# Swapping side chains on a nanobody against sarcosine oxidase subunit gamma

The surface this nanobody covers on Arthrobacter sarcosine oxidase subunit gamma is a patchwork of strands, loops and helix. Neighbouring phenylalanines sit on the helix, the loops carry arginines, and the strands mix charged, polar and nonpolar side chains. All structures and binding changes described here are computer predictions, not experimental observations.

Target sequence: MASNTLIESTSLRRSPAEHLAEAMAQGSTAGAVVLREIAFATQVGVRAVPGSAGHAALAAALGTGLPQQVGEVAGAAEGTAVLWLGPDEFLAIAPEGSGLAGELVAALGGEPGQVIDLSANRSVLELSGPAAPLVLRKSCPADLHPRAFGVNRAIATTLANIPVLLWRTGEQSWYVLPRVFFTEHTVHWLIDAMTEFASPTVA

Starting nanobody: QLQLVESGGGLVQAGGSMRLSCAASGTISNYEMGWHRQAPGKQRELVAKIFMGITEYDDSVKGRFTISRDNTKNTVYLQMNSLKVEDTAVYYCAADHVFSDLLYYWGQGTQVTVSS

Computed backbone of the complex, before any changes:
Amino acid sequence: MASNTLIESTSLRRSPAEHLAEAMAQGSTAGAVVLREIAFATQVGVRAVPGSAGHAALAAALGTGLPQQVGEVAGAAEGTAVLWLGPDEFLAIAPEGSGLAGELVAALGGEPGQVIDLSANRSVLELSGPAAPLVLRKSCPADLHPRAFGVNRAIATTLANIPVLLWRTGEQSWYVLPRVFFTEHTVHWLIDAMTEFASPTVA
Amino acid sequence: QLQLVESGGGLVQAGGSMRLSCAASGTISNYEMGWHRQAPGKQRELVAKIFMGITEYDDSVKGRFTISRDNTKNTVYLQMNSLKVEDTAVYYCAADHVFSDLLYYWGQGTQVTVSS
């Protein structure tokens, strides 16, 4: 099950964007826009049909409940959060070292449903600062205005034609979650897009 | 359910070329399509992946292998050039839905054997 997403980075204690950390720091401008990796977050894929005993058990074990509609996030980035991916599909995200996958497998027991450790499946990138939405809108088709995209909302969308989960974690902060395979392309695009917010060109 | 059927494998001499095809039973436009391989006694490893013209390759095949897709024919290809004995493996087509982390499909595999 999780073997189709086996990524060696966790077994070697390397995060997907570890080799890009210096470039992200150099491309960042405090007070405007900052890019960094949230390394080693626990990620767990969950499938459970609403109304089933499995869904109820997983919602209780998570403590946050499960989100019920597009855009909804149960919980928050500082602890355990659960993103809605579909009517019976969710992504739970928790701090590094969380035993969440084991807890959810135990809670599901023999009920129909699915719990898969997906910690190596997606990178978690944080883009923050007042210019963050200006960076994102250069290629993201979603309406990023606060009226349309509130804090603690998450959607599946694209950035530079790459599928990402985009999660507004605060008034000026966003998590961007590409599949690990496209992390380098995503980071390079973000750094290039951030260039205009660094310093005036001296001519 | 998306079904994937690989073809084009077989025996080839080192230094030769081979083209693998993967026919899908339905629309593949919303899938990250890929090729993986598994040599005897080794773990399955990613060879190449493609989505909307964006490609990634394992370092061991860069410059020798090319992945491509034809969404109108629901088919994915792997052109393998300058083949080495180390490329001997069962090659699997994979489809990974871009909007679901849990919808992932594999083909049955096709054997590629590179003789010296």

Residues are numbered sequentially along each chain, without an antibody numbering scheme. Each candidate is built from and compared with the baseline, the best design so far.

## 1. p.Ile54Ser + p.Ser100Gln

The first candidate, p.Ile54Ser + p.Ser100Gln, is predicted to diminish binding sharply. In the starting design, Ile54 in CDR2 rests against target Asn161, Ile162, Phe182 and His185, while Ser100 in CDR3 hydrogen-bonds to target Glu89 and, through a backbone bond, Arg179. The altered nanobody cannot be placed reliably, and neither swap can be blamed alone. Both are dropped.

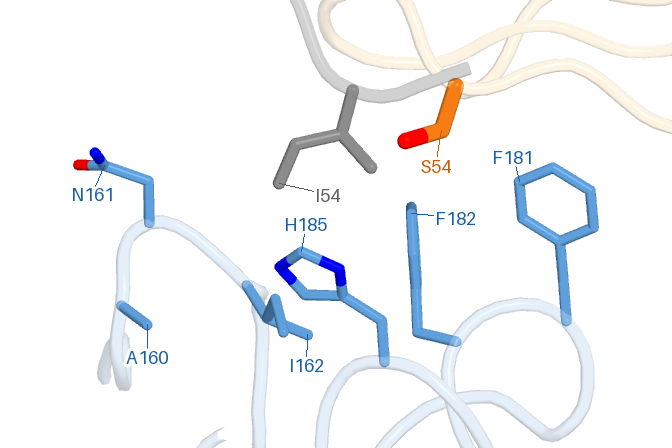
The p.Ile54Ser swap, with the old side chain in gray, the new in orange, and target residues including Ile162, Phe182 and His185 in blue. In every panel, a dashed line is a polar contact in that particular model; the discussion ignores those that don't recur across predictions.

## 2. p.Ile54Leu

With p.Ile54Leu, predicted affinity holds roughly steady. Leucine keeps target Phe182 but loses isoleucine's other partners, which suggests that those contacts are dispensable while a nonpolar side chain still meets the ring. Ile54 stays.

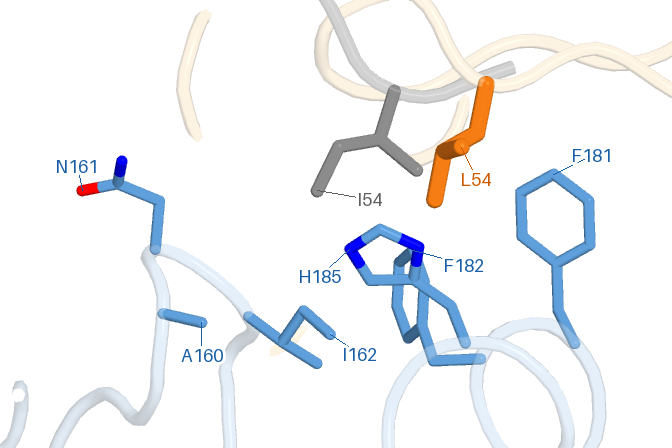
The p.Ile54Leu swap beside target Asn161, Ile162, Phe182 and His185.

## 3. p.Glu56Tyr + p.Leu102Asp

The pairing p.Glu56Tyr + p.Leu102Asp badly underperforms in silico. Glu56 in CDR2 originally touches target Phe181 and Phe182. Leu102 in CDR3 lies against target Arg47, Glu89 and Ile116, with a backbone hydrogen bond to Glu89. No dependable complex emerges after the swaps. Aspartate might be repelled by Glu89, though the tyrosine could also be responsible. The baseline stands.

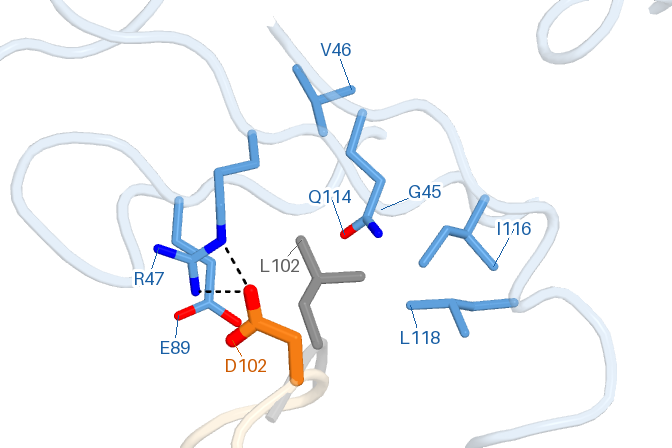
The p.Leu102Asp swap with target Arg47, Glu89 and Ile116.

## 4. p.Glu56Lys

The charge reversal p.Glu56Lys is predicted to boost binding. Lysine stays against target Phe181, gives up Phe182 and forms no new salt bridge, so the contacts do not explain the gain. This candidate becomes the baseline.

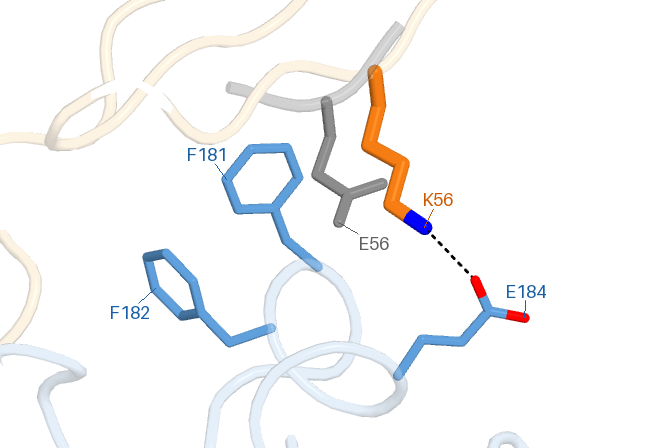
The p.Glu56Lys swap near target Phe181, Phe182 and Glu184.

## 5. p.Leu102Tyr

Predicted affinity falls steeply with p.Leu102Tyr. Leucine fits against target Arg47, Glu89 and Ile116, whereas the tyrosine version finds no convincing position on the target. The larger, rigid ring may be too much for this spot. Leu102 remains.

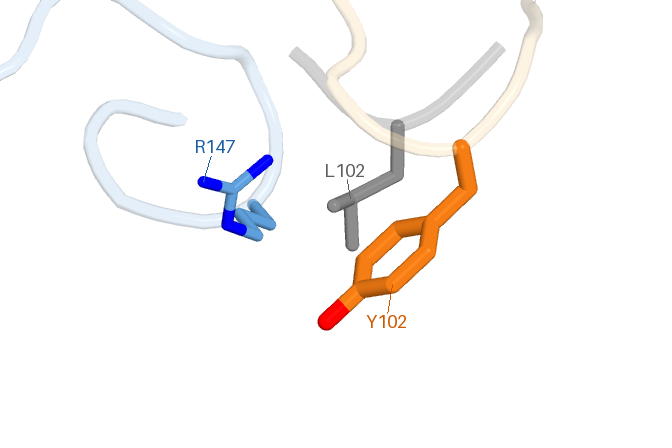
The p.Leu102Tyr swap, with the old binder overlaid on the new pose and target Arg147 drawn.

## 6. p.Lys56Leu

A nanobody carrying p.Lys56Leu is expected to bind about as well as the baseline. Leucine touches target Phe181 as lysine does, so a positive charge seems unnecessary at this CDR2 position. Lys56 is kept.

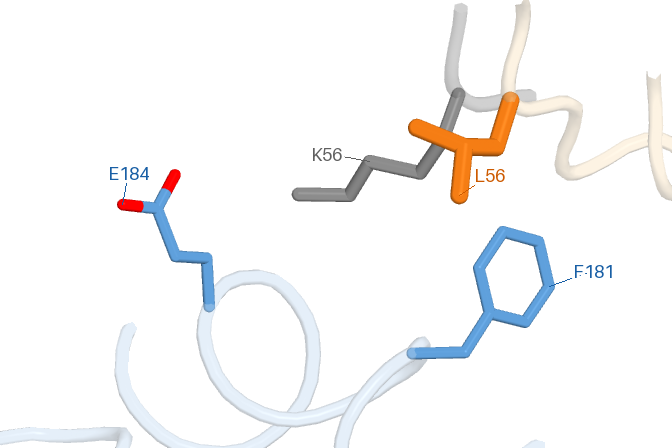
The p.Lys56Leu swap alongside target Phe181 and Glu184.

## 7. p.Leu103Tyr

The CDR3 swap p.Leu103Tyr makes the nanobody less likely to bind, by the model. Tyrosine settles against target Arg47, which leucine only grazes, and binder Tyr104 reaches target Met1. However, binder Glu32 loses its salt bridge to target Arg179, and binder Leu102 leaves target Ile116. The new contacts may come at the cost of the surrounding fit, and the swap is discarded.

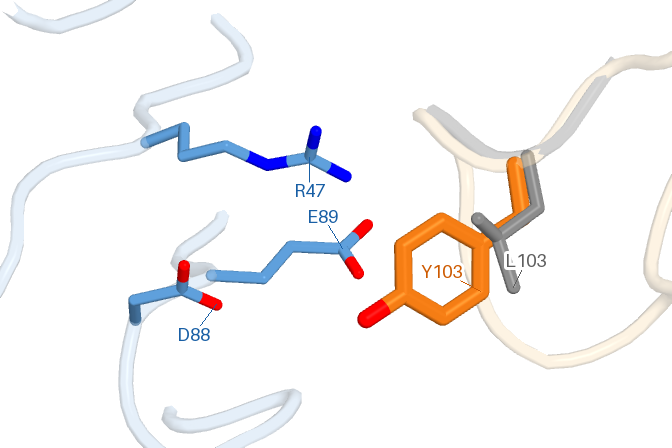
The p.Leu103Tyr swap with target Arg47, Asp88 and Glu89.

## 8. p.Phe99Val

Shrinking a CDR3 side chain through p.Phe99Val probably lowers predicted affinity. Phenylalanine spans target Ala156, Thr157 and Pro163, while valine reaches only Ala156. Poorer coverage of these strand residues would account for a loss. The baseline keeps Phe99.

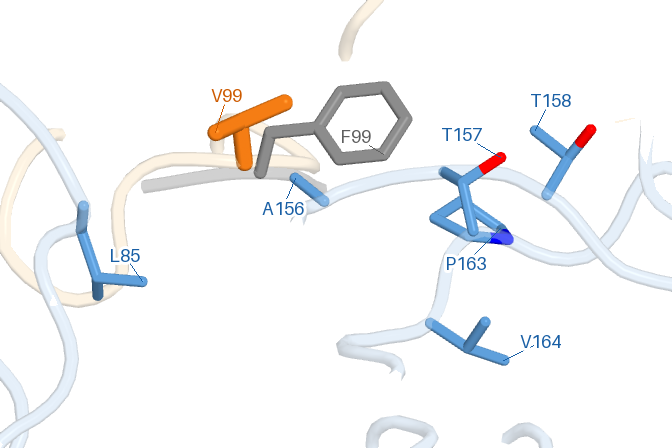
The p.Phe99Val swap over target Ala156, Thr157 and Pro163.

## 9. p.His97Leu

The p.His97Leu candidate, also altered in CDR3, is expected to be a weaker binder. Both residues make a backbone hydrogen bond to target Arg179, leaving no clear local explanation. Contacts shift elsewhere, with binder Phe99 leaving target Pro163 and binder Ile54 trading target Phe181 for Asn161 and Ile162. His97 stays.

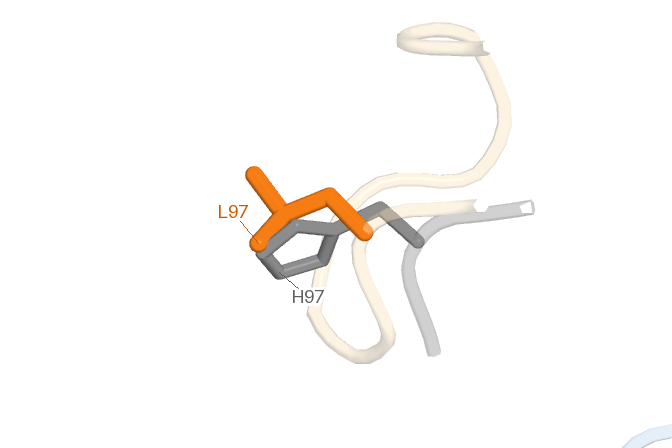
The p.His97Leu swap, with no target residue close enough to draw.

## 10. p.Glu32Ile

In CDR1, p.Glu32Ile is predicted to boost binding greatly. The baseline's glutamate forms a salt bridge with target Arg179 and touches Phe181. Isoleucine gives up the bridge and nestles against both Phe181 and Phe182. Binder Phe51 also gains target Phe181, and binder Val98 gains target Phe182.

A nonpolar cluster around these rings plausibly shields them from water without burying a charge. That appears to outweigh the polar losses, which include the links from binder Ser100 and Asp101 to target Arg179. Ile32 joins Lys56 in the baseline.

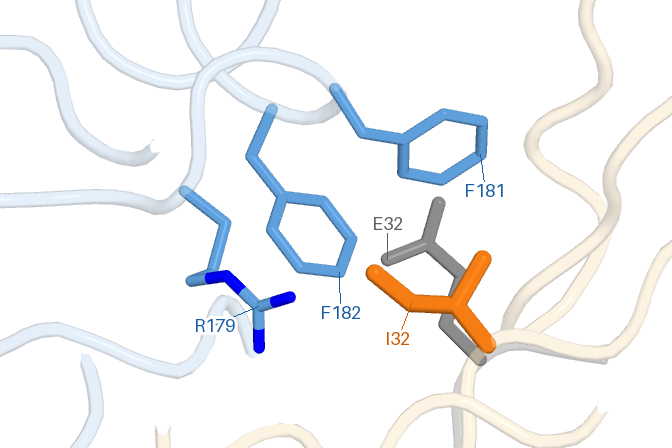
The p.Glu32Ile swap beside target Arg179, Phe181 and Phe182.

## 11. p.Leu102Gly

Removing a side chain with p.Leu102Gly is predicted to diminish binding. Leucine's contacts with target Arg47, Glu89, Gln114 and Ile116 disappear, along with its backbone hydrogen bond, and glycine merely brushes Leu118. Nearby CDR3 residues gain hydrogen bonds to target Arg47 and Arg122, apparently too little to compensate. The baseline is unchanged.

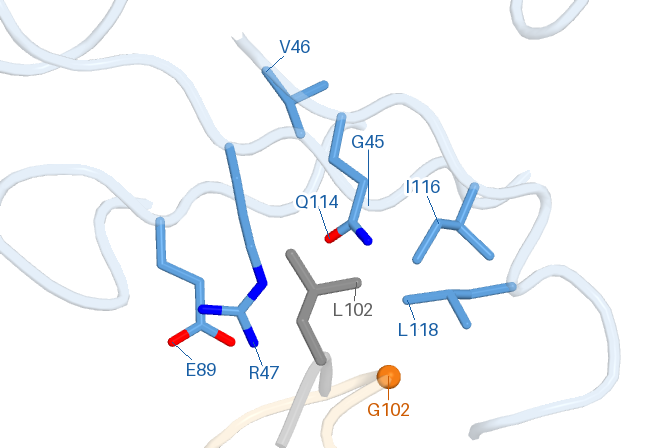
The p.Leu102Gly swap among target Arg47, Glu89, Ile116 and Leu118.

## 12. p.Leu102Ile

The isomer swap p.Leu102Ile underperforms in silico. Isoleucine retains target Arg47, Glu89, Ile116 and the backbone hydrogen bond, exchanging Gln114 for Gly45 and Val46. Meanwhile binder Phe99 loses target Pro163. Branching closer to the backbone may nudge the loop out of its preferred shape. Leucine is retained.

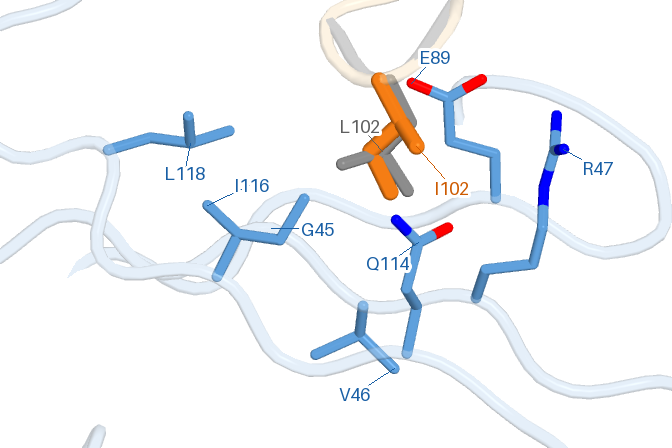
The p.Leu102Ile swap with target Gly45, Val46, Arg47, Glu89 and Ile116.

## 13. p.Thr55Ile + p.Phe99Trp

With p.Thr55Ile + p.Phe99Trp, predicted affinity rises. In this baseline Phe99 covers target Ala156 and Pro163, and the broader tryptophan adds Thr157 and Thr158. Binder Asp101 also regains its salt bridge to target Arg179. In CDR2, Thr55 only skims target Phe181, and Ile55 makes no lasting contact. Tryptophan looks the likelier contributor, but neither swap is tested alone. Both enter the baseline.

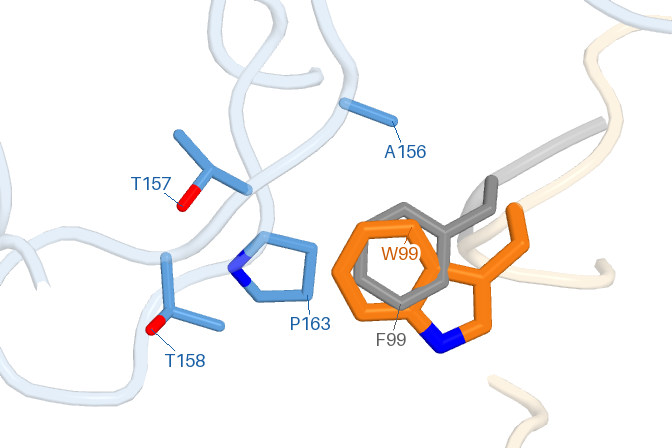
The p.Phe99Trp swap over target Ala156, Thr157, Thr158 and Pro163.

## 14. p.Lys56Glu + p.Tyr104Ser

Combining p.Lys56Glu + p.Tyr104Ser leaves predicted binding essentially level. Glutamate still touches target Phe181 but lacks lysine's hydrogen bond to its backbone, and binder Asp96 loses its salt bridge to target Arg179. Position 104 in CDR3 has no persistent target contact with either side chain. Lysine's earlier advantage may depend on its surroundings, or serine may offset its removal. Neither swap is adopted.

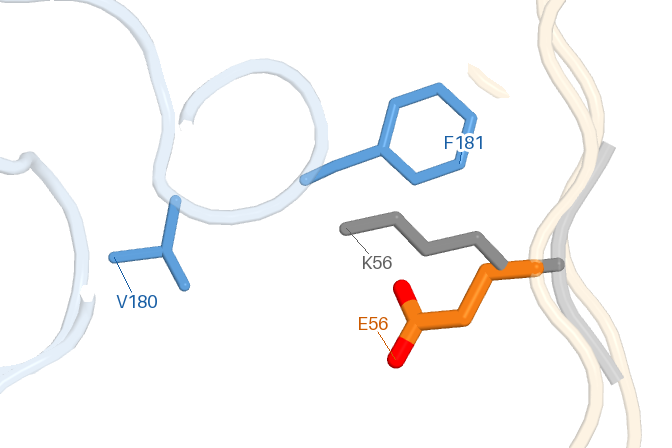
The p.Lys56Glu swap near target Val180 and Phe181.

## The resulting design

Candidate 13 is the best overall. It carries p.Glu32Ile + p.Thr55Ile + p.Glu56Lys + p.Phe99Trp and is expected to be a much stronger binder than the starting nanobody, with a confidently modelled interface.

Final nanobody: QLQLVESGGGLVQAGGSMRLSCAASGTISNYIMGWHRQAPGKQRELVAKIFMGIIKYDDSVKGRFTISRDNTKNTVYLQMNSLKVEDTAVYYCAADHVWSDLLYYWGQGTQVTVSS

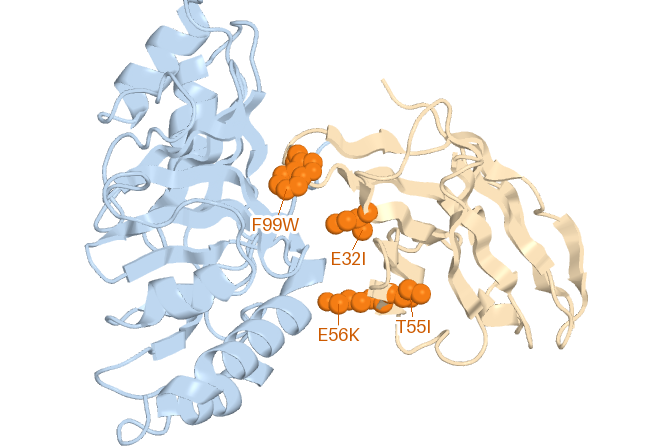
The whole final complex, with the target in pale blue, the binder in pale orange and side chains that differ from the start as orange spheres.

## What this target wants from a binder

The predictions favor nonpolar cover for target Phe181 and Phe182, supplied by binder Ile32, Phe51, Ile54 and Val98. The clearest gain comes from isoleucine at 32, even at the price of a salt bridge. Position 54 also accepts leucine, and lysine and leucine serve similarly at 56.

Over target Ala156 to Thr158 and Pro163, the model appears to prefer a broad aromatic at binder position 99, with valine probably too small. Position 102 is demanding: leucine suits the surface around target Arg47, Glu89 and Ile116 better than glycine, isoleucine or, especially, tyrosine.

The polar anchors lie mainly in CDR3, where Asp96 and Asp101 pair with target arginines and Ser100 hydrogen-bonds to target Glu89, although none is tested alone. The predictions favor keeping His97 over leucine and Leu103 over tyrosine, and avoiding the combinations of Ser54 with Gln100 and Tyr56 with Asp102.